# Fitting a nanobody to an IrrE-like domain

How can one binder satisfy a surface where helices expose aliphatic and aromatic side chains among histidines and acidic groups? It must cover the nonpolar parts without stranding the polar ones. Here that surface belongs to an IrrE N-terminal-like domain-containing protein from Microbacteriaceae.

Target: MGTYDPYEHAAQLGINVVHRPIRTANGFWYPDHNLIVIRSGMRAVHDRSALAHEIGHAVLGHRDDRPKHETQADRYAALHLIDDDDVARVCAWTQDSAKIAAELGVSGKLWRVWANVRRQQGGDLDQGVA

Starting nanobody: QVQLVESGGGLVQAEGSLRLSCLVSGDVNGPYPEGWYRQAPGKQREFVARIGVGGSIKYADSVRGRFTISKDNSKKTLYLQMGSLQPEDTAVYYCRLVYVIIYWGQGTQVTVSS

The predicted pose of the binder on its target:
Amino acid sequence: MGTYDPYEHAAQLGINVVHRPIRTANGFWYPDHNLIVIRSGMRAVHDRSALAHEIGHAVLGHRDDRPKHETQADRYAALHLIDDDDVARVCAWTQDSAKIAAELGVSGKLWRVWANVRRQQGGDLDQGVA
Amino acid sequence: QVQLVESGGGLVQAEGSLRLSCLVSGDVNGPYPEGWYRQAPGKQREFVARIGVGGSIKYADSVRGRFTISKDNSKKTLYLQMGSLQPEDTAVYYCRLVYVIIYWGQGTQVTVSS
């Protein structure tokens, strides 16, 4: 079961999380202030997806949002928010990407990121790993 | 950069015990999701146990009550205490860590004789 709570994770890391009415992104990581800012007013699925993404920046030591860092943060978020067991359960009854993302409680973007990472690691599945 | 090294496997009689260790090296700071998987001859690799970021623990039904997963963050080491071992537990045991990709160790052999 996917029980990752990014708010609990941020607290364990000692990272401050605030919500503000920002317009240019869903979140920002400010390393010099040990602070994550999340866009206020988002639906819960987008809020947790954004927070997990910013935690990825923090954990990986990113100090900018160059494309490589954004890709890594997305992969981090997807792999933490999405559990293989939940995917197996949901995919047993639907192949609709929108329904899958909704049932997993993540953004459509992060569902696609997860799928791509797992496809690229398909060699690991050929070695008997889920 | 991230490497996982398993140890503690070996040959043990049925009903015996073993403790597996997985040393995480590299520049990673926890907490991160970590777990154990195993692959028996002729079978697909299967889930055994994991610890999530928040400390939540999950076991496969086949090992619940017999195996205990734990970790020591100061030593960057994940453990699997295996008790009441049966021949069906014979497998190569792999450590798994989730970061920006999924990392695997090279595996350690556990063989349980009847």

Numbering is sequential along each chain, not by an antibody scheme. All structures and binding changes are computed, and none is confirmed by measurement.

Initially, the binder's CDR3 covers target Leu60, Tyr76 and Leu79, while binder Arg50, Lys58 and Arg96 pair with the target's Asp83–Asp85 stretch. Each candidate is compared with the baseline, the best design so far.

## 1. V53Y+V100T

Problem: Does V53Y+V100T improve complementarity with the target?

Solution: No, predicted binding worsens greatly, and the baseline stays. Binder Val53 rests against target Tyr4 and His9, and binder Val100 against target Leu60 and Gln72. The candidate cannot be placed reliably. Tyrosine may crowd its site, or threonine may be too polar beside leucine.

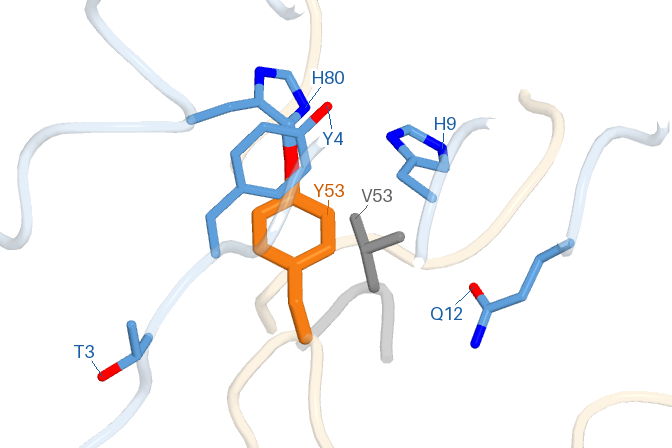
V53Y near target Tyr4, His9 and His80, with the old side chain gray, the new one orange and target residues blue. Here and below, any dashes link polar atoms that lie close in one sampled model; the text counts only contacts that most of the models share.

## 2. V53P

Problem: Is the V53P variant predicted to bind less well than the baseline?

Solution: No, comparable binding is predicted. Proline keeps the packing against target Tyr4 and His9 and adds a backbone hydrogen bond to target Gln12. The binder shifts, also reaching target Thr3 and Asp86, without net benefit. Valine stays.

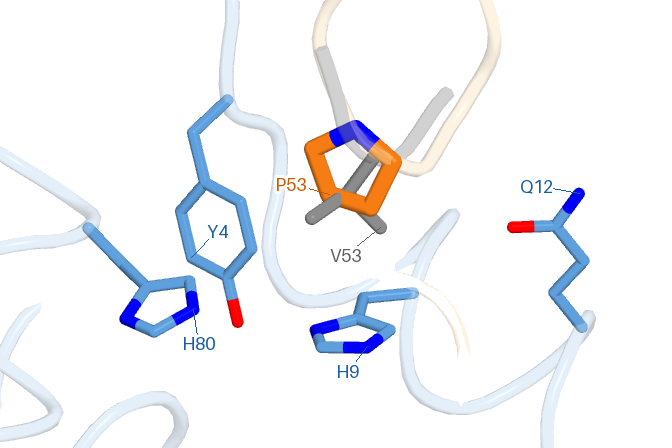
V53P near target Tyr4, His9 and Gln12.

## 3. E34Q+G54I

Problem: Is E34Q+G54I worth making?

Solution: Not for binding; little change is expected, and neither is kept. Binder residue 34 has no steady target partner in either form. Binder Gly54 grazes target Glu8 and Gln12, whereas isoleucine packs against both and His9. These contacts do not explain the neutral result.

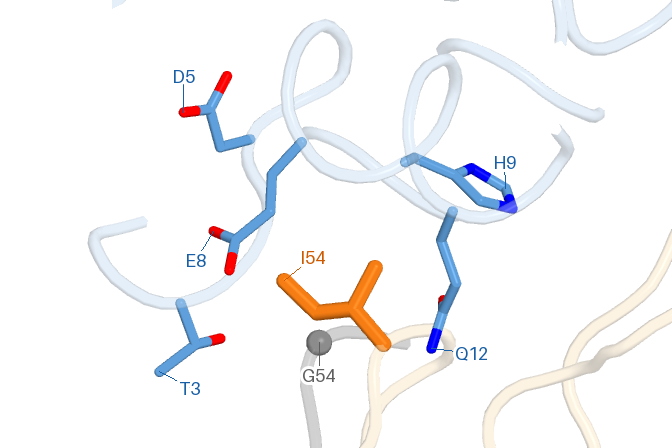
G54I near target Glu8, His9 and Gln12.

## 4. P33S

Problem: Does P33S improve the fit at the interface?

Solution: Yes, predicted binding improves, and Ser33 joins the baseline. Proline lies against target His80, which serine only brushes. Elsewhere, binder Pro31 gains contact with target Val59 and Tyr76, and binder Tyr37 hydrogen-bonds to target Asp84, although CDR3 loses some packing. Removing the rigid ring may let CDR1 settle better.

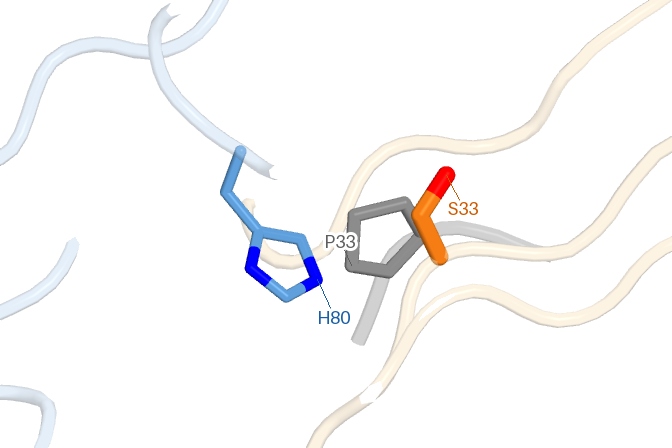
P33S beside target His80.

## 5. S33D+K58M

Problem: Is weaker binding expected from S33D+K58M?

Solution: Yes, much weaker binding is predicted, so both are dropped. No dependable pose emerges. Methionine cannot replace the salt bridges from binder Lys58 to target Asp83 and Asp85, and aspartate puts a charge where serine skims target His80. Both substitutions make the binder more negative, which probably suits this acidic site poorly.

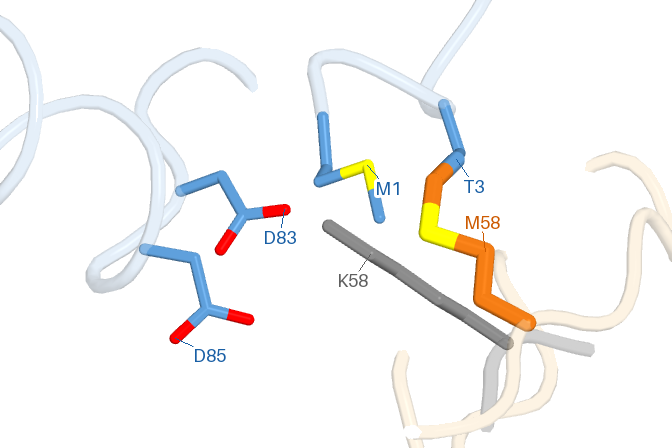
K58M near target Asp83 and Asp85.

## 6. Y32K+V53I

Problem: Is Y32K+V53I worthwhile?

Solution: Probably not; binding is predicted to fall sharply, and the baseline stands. Binder Tyr32 hardly meets target His80, while binder Val53 fits against target Tyr4, His9 and His80. The candidate's placement is uncertain. Isoleucine may be too large, or lysine may unsettle CDR1.

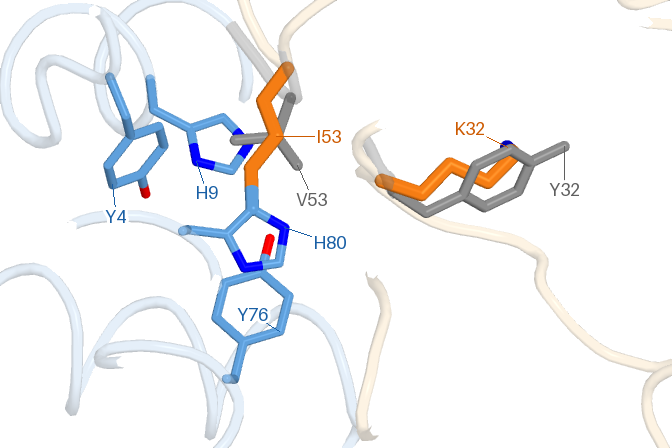
Y32K+V53I near target Tyr4, His9 and His80.

## 7. P31E

Problem: Does P31E improve complementarity?

Solution: Yes, predicted binding improves greatly, and Glu31 enters the baseline. Glutamate retains proline's packing against target Val59 and backbone hydrogen bond to target Tyr76. It also reaches target Leu13 and hydrogen-bonds to target His9, suggesting that a longer chain with a polar tip suits this mixed patch. Binder Asn29 gains a hydrogen bond to the target's Val59 backbone, while binder Tyr37 loses its bond to target Asp84.

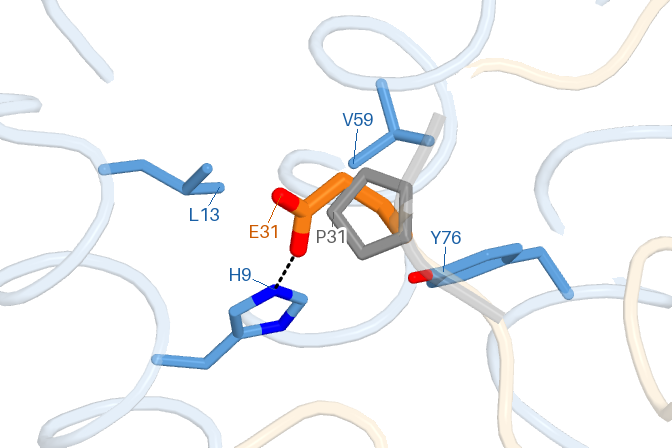
P31E among target His9, Leu13, Val59 and Tyr76.

## 8. I101D

Problem: Is the I101D variant expected to bind less well than the baseline?

Solution: No, similar binding is expected, and isoleucine stays. Aspartate trades packing against target Gln121 for a hydrogen bond to it and a salt bridge with target Arg75. The cost of stripping water from the carboxylate may cancel those gains.

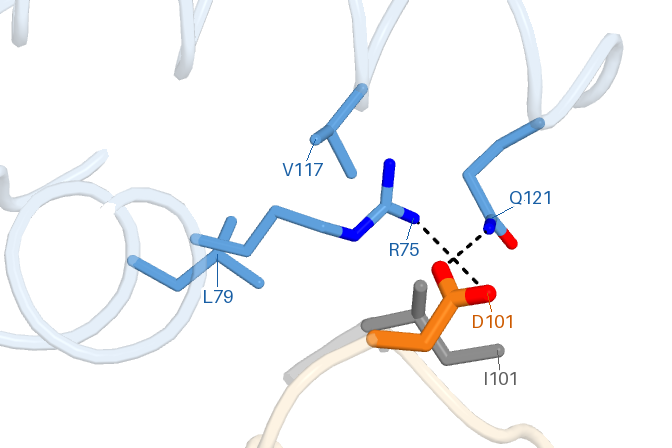
I101D near target Arg75 and Gln121.

## 9. Y99W

Problem: Is Y99W worth making?

Solution: Probably not; binding is predicted to fall, so tyrosine remains. In this baseline, binder Tyr99 lies against target Val59, Leu60 and Tyr76. Tryptophan keeps only the latter two, perhaps because its larger ring sits differently.

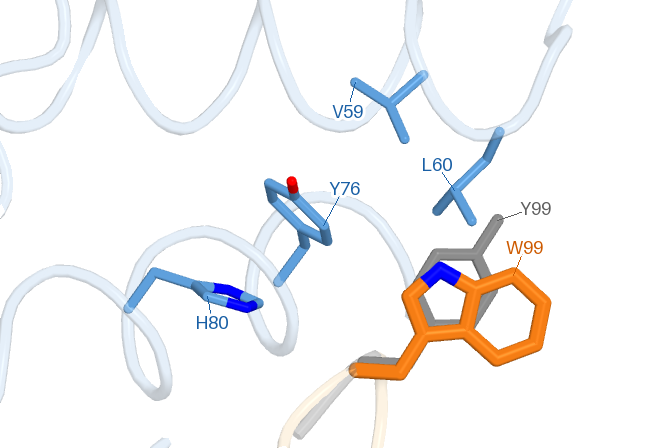
Y99W near target Val59, Leu60 and Tyr76.

## 10. G54S

Problem: Does G54S make the interface more complementary?

Solution: No, predicted binding is essentially unchanged, and glycine stays. Both residues hydrogen-bond through the backbone to target Gln12, and serine's short side chain adds no contact.

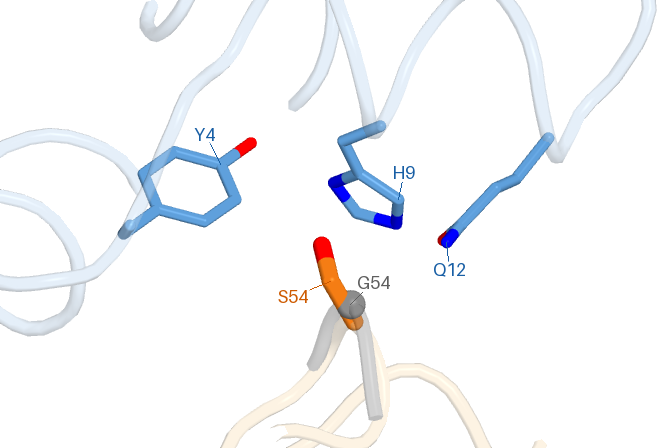
G54S near target Tyr4, His9 and Gln12.

## 11. I102A

Problem: Is weaker binding predicted for I102A?

Solution: Yes, far weaker binding is predicted, and isoleucine is retained. Binder Ile102 packs against target Leu79 and Arg118, with a backbone hydrogen bond to target Gln121. Alanine yields no trustworthy pose, suggesting that nonpolar bulk here anchors CDR3.

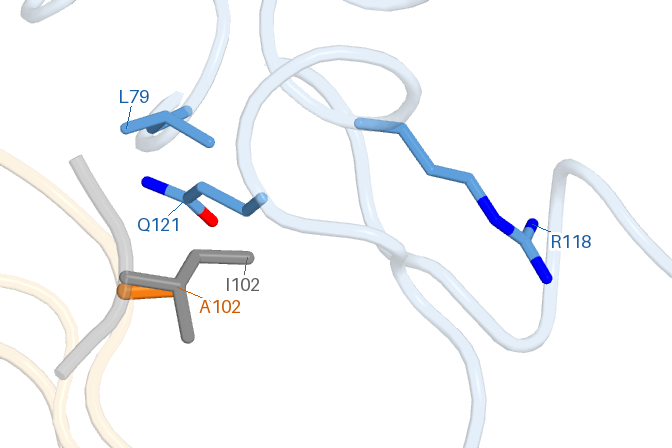
I102A near target Leu79, Arg118 and Gln121.

## 12. E31D+V53A

Problem: Is E31D+V53A worth adopting?

Solution: Probably not; predicted binding falls, and the baseline holds. Aspartate keeps the hydrogen bond to target His9 but no longer reaches Leu13. Alanine loses packing against target Tyr4 and His9, though it gains a backbone bond to the latter. CDR3 also sheds some packing. Either shortened side chain could be responsible.

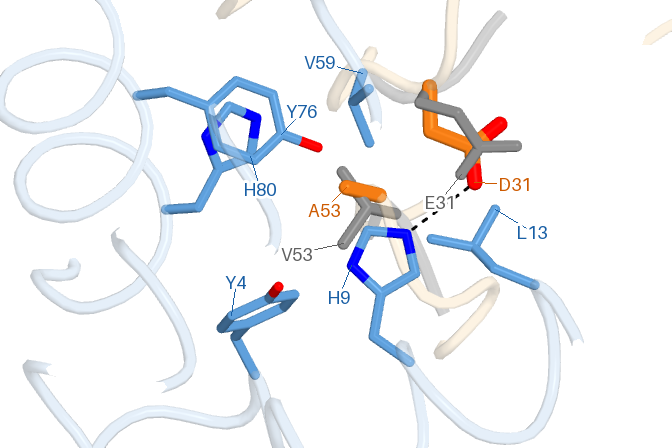
E31D+V53A near target Tyr4, His9 and Leu13.

## 13. G54I+S56R

Problem: Does G54I+S56R improve complementarity?

Solution: Yes, predicted binding improves, and both are carried forward. Binder Ile54 keeps glycine's backbone bond while packing against target Tyr4, Glu8, His9 and Gln12. Binder Ser56 only grazes target Thr3, whereas arginine forms a salt bridge with target Glu8. Neither substitution can take sole credit, and G54I brings no predicted gain alongside E34Q in candidate 3.

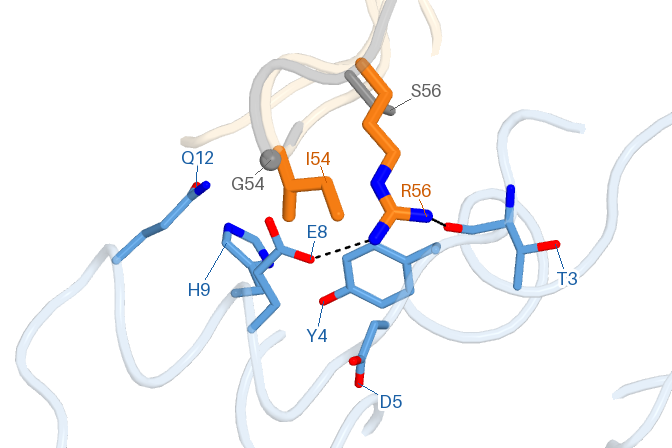
G54I+S56R near target Tyr4, Glu8, His9 and Gln12.

## 14. R56Y

Problem: Is R56Y expected to weaken binding?

Solution: No, comparable binding is expected, and arginine stays. Tyrosine replaces the salt bridge to target Glu8 with a hydrogen bond and packs against target Thr3 and Glu8. Positive charge therefore seems dispensable here.

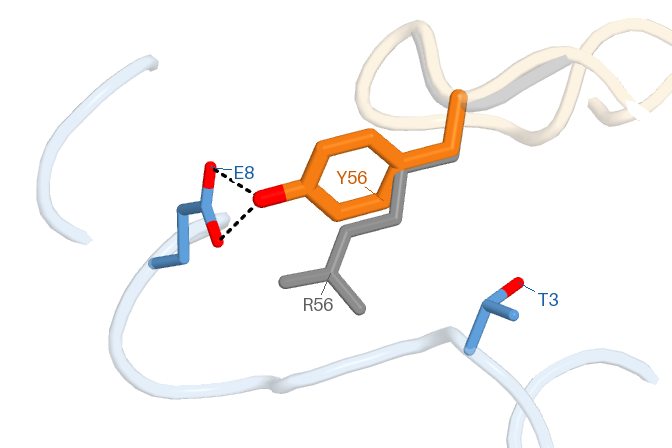
R56Y near target Thr3 and Glu8.

## 15. Y32F

Problem: Is Y32F worthwhile?

Solution: Not for binding; no real change is expected, and tyrosine stays. Either ring merely skims target His80, so the hydroxyl appears to contribute little.

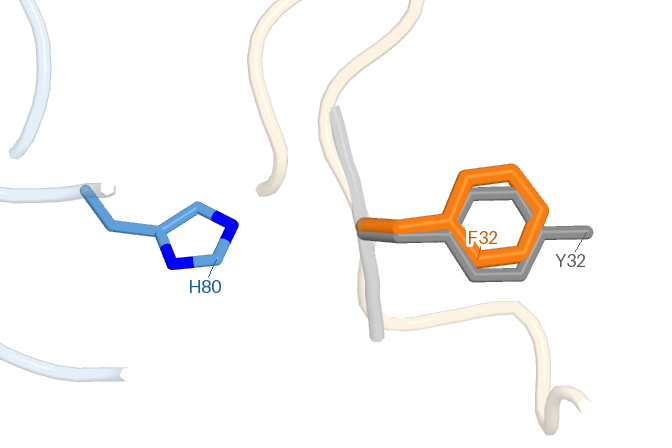
Y32F beside target His80.

## What this target wants

The best design carries P31E+P33S+G54I+S56R. Its interface is confidently modelled, and it is predicted to bind far better than the starting nanobody.

Final sequence: QVQLVESGGGLVQAEGSLRLSCLVSGDVNGEYSEGWYRQAPGKQREFVARIGVIGRIKYADSVRGRFTISKDNSKKTLYLQMGSLQPEDTAVYYCRLVYVIIYWGQGTQVTVSS

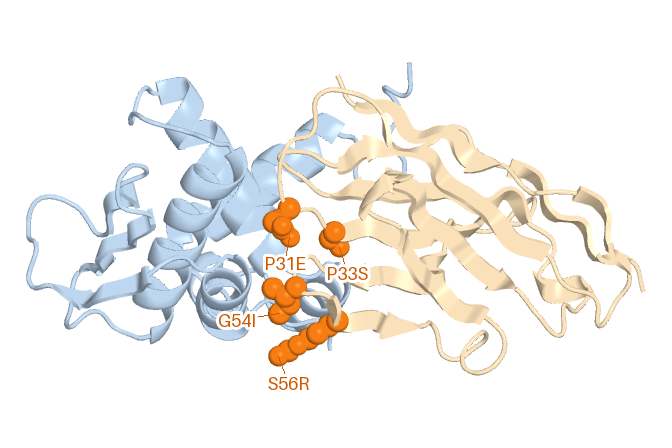
The final complex, with the target pale blue, the binder pale orange and the substituted side chains as orange spheres.

In CDR1, the predictions favor serine over proline at 33 and glutamate at 31, which reaches target Leu13 and Val59, although its hydrogen bond to target His9 is absent from the final model. In CDR2, they favor compact valine at 53, with proline tolerated, and isoleucine at 54 combined with arginine or tyrosine at 56, facing target Glu8.

They also favor keeping binder Tyr99 and Ile102 within a largely nonpolar CDR3 over target Leu60, Tyr76 and Leu79. Binder Arg50, Lys58 and Arg96 remain as positive partners for the target's aspartates.

The predictions argue against enlarging binder position 99 to tryptophan or trimming 102 to alanine. More tentatively, because the evidence comes from paired substitutions, they discourage resizing 53, shortening 31, placing lysine at 32 or threonine at 100, and making 33 and 58 more negative. Extra contacts alone do not guarantee a predicted gain.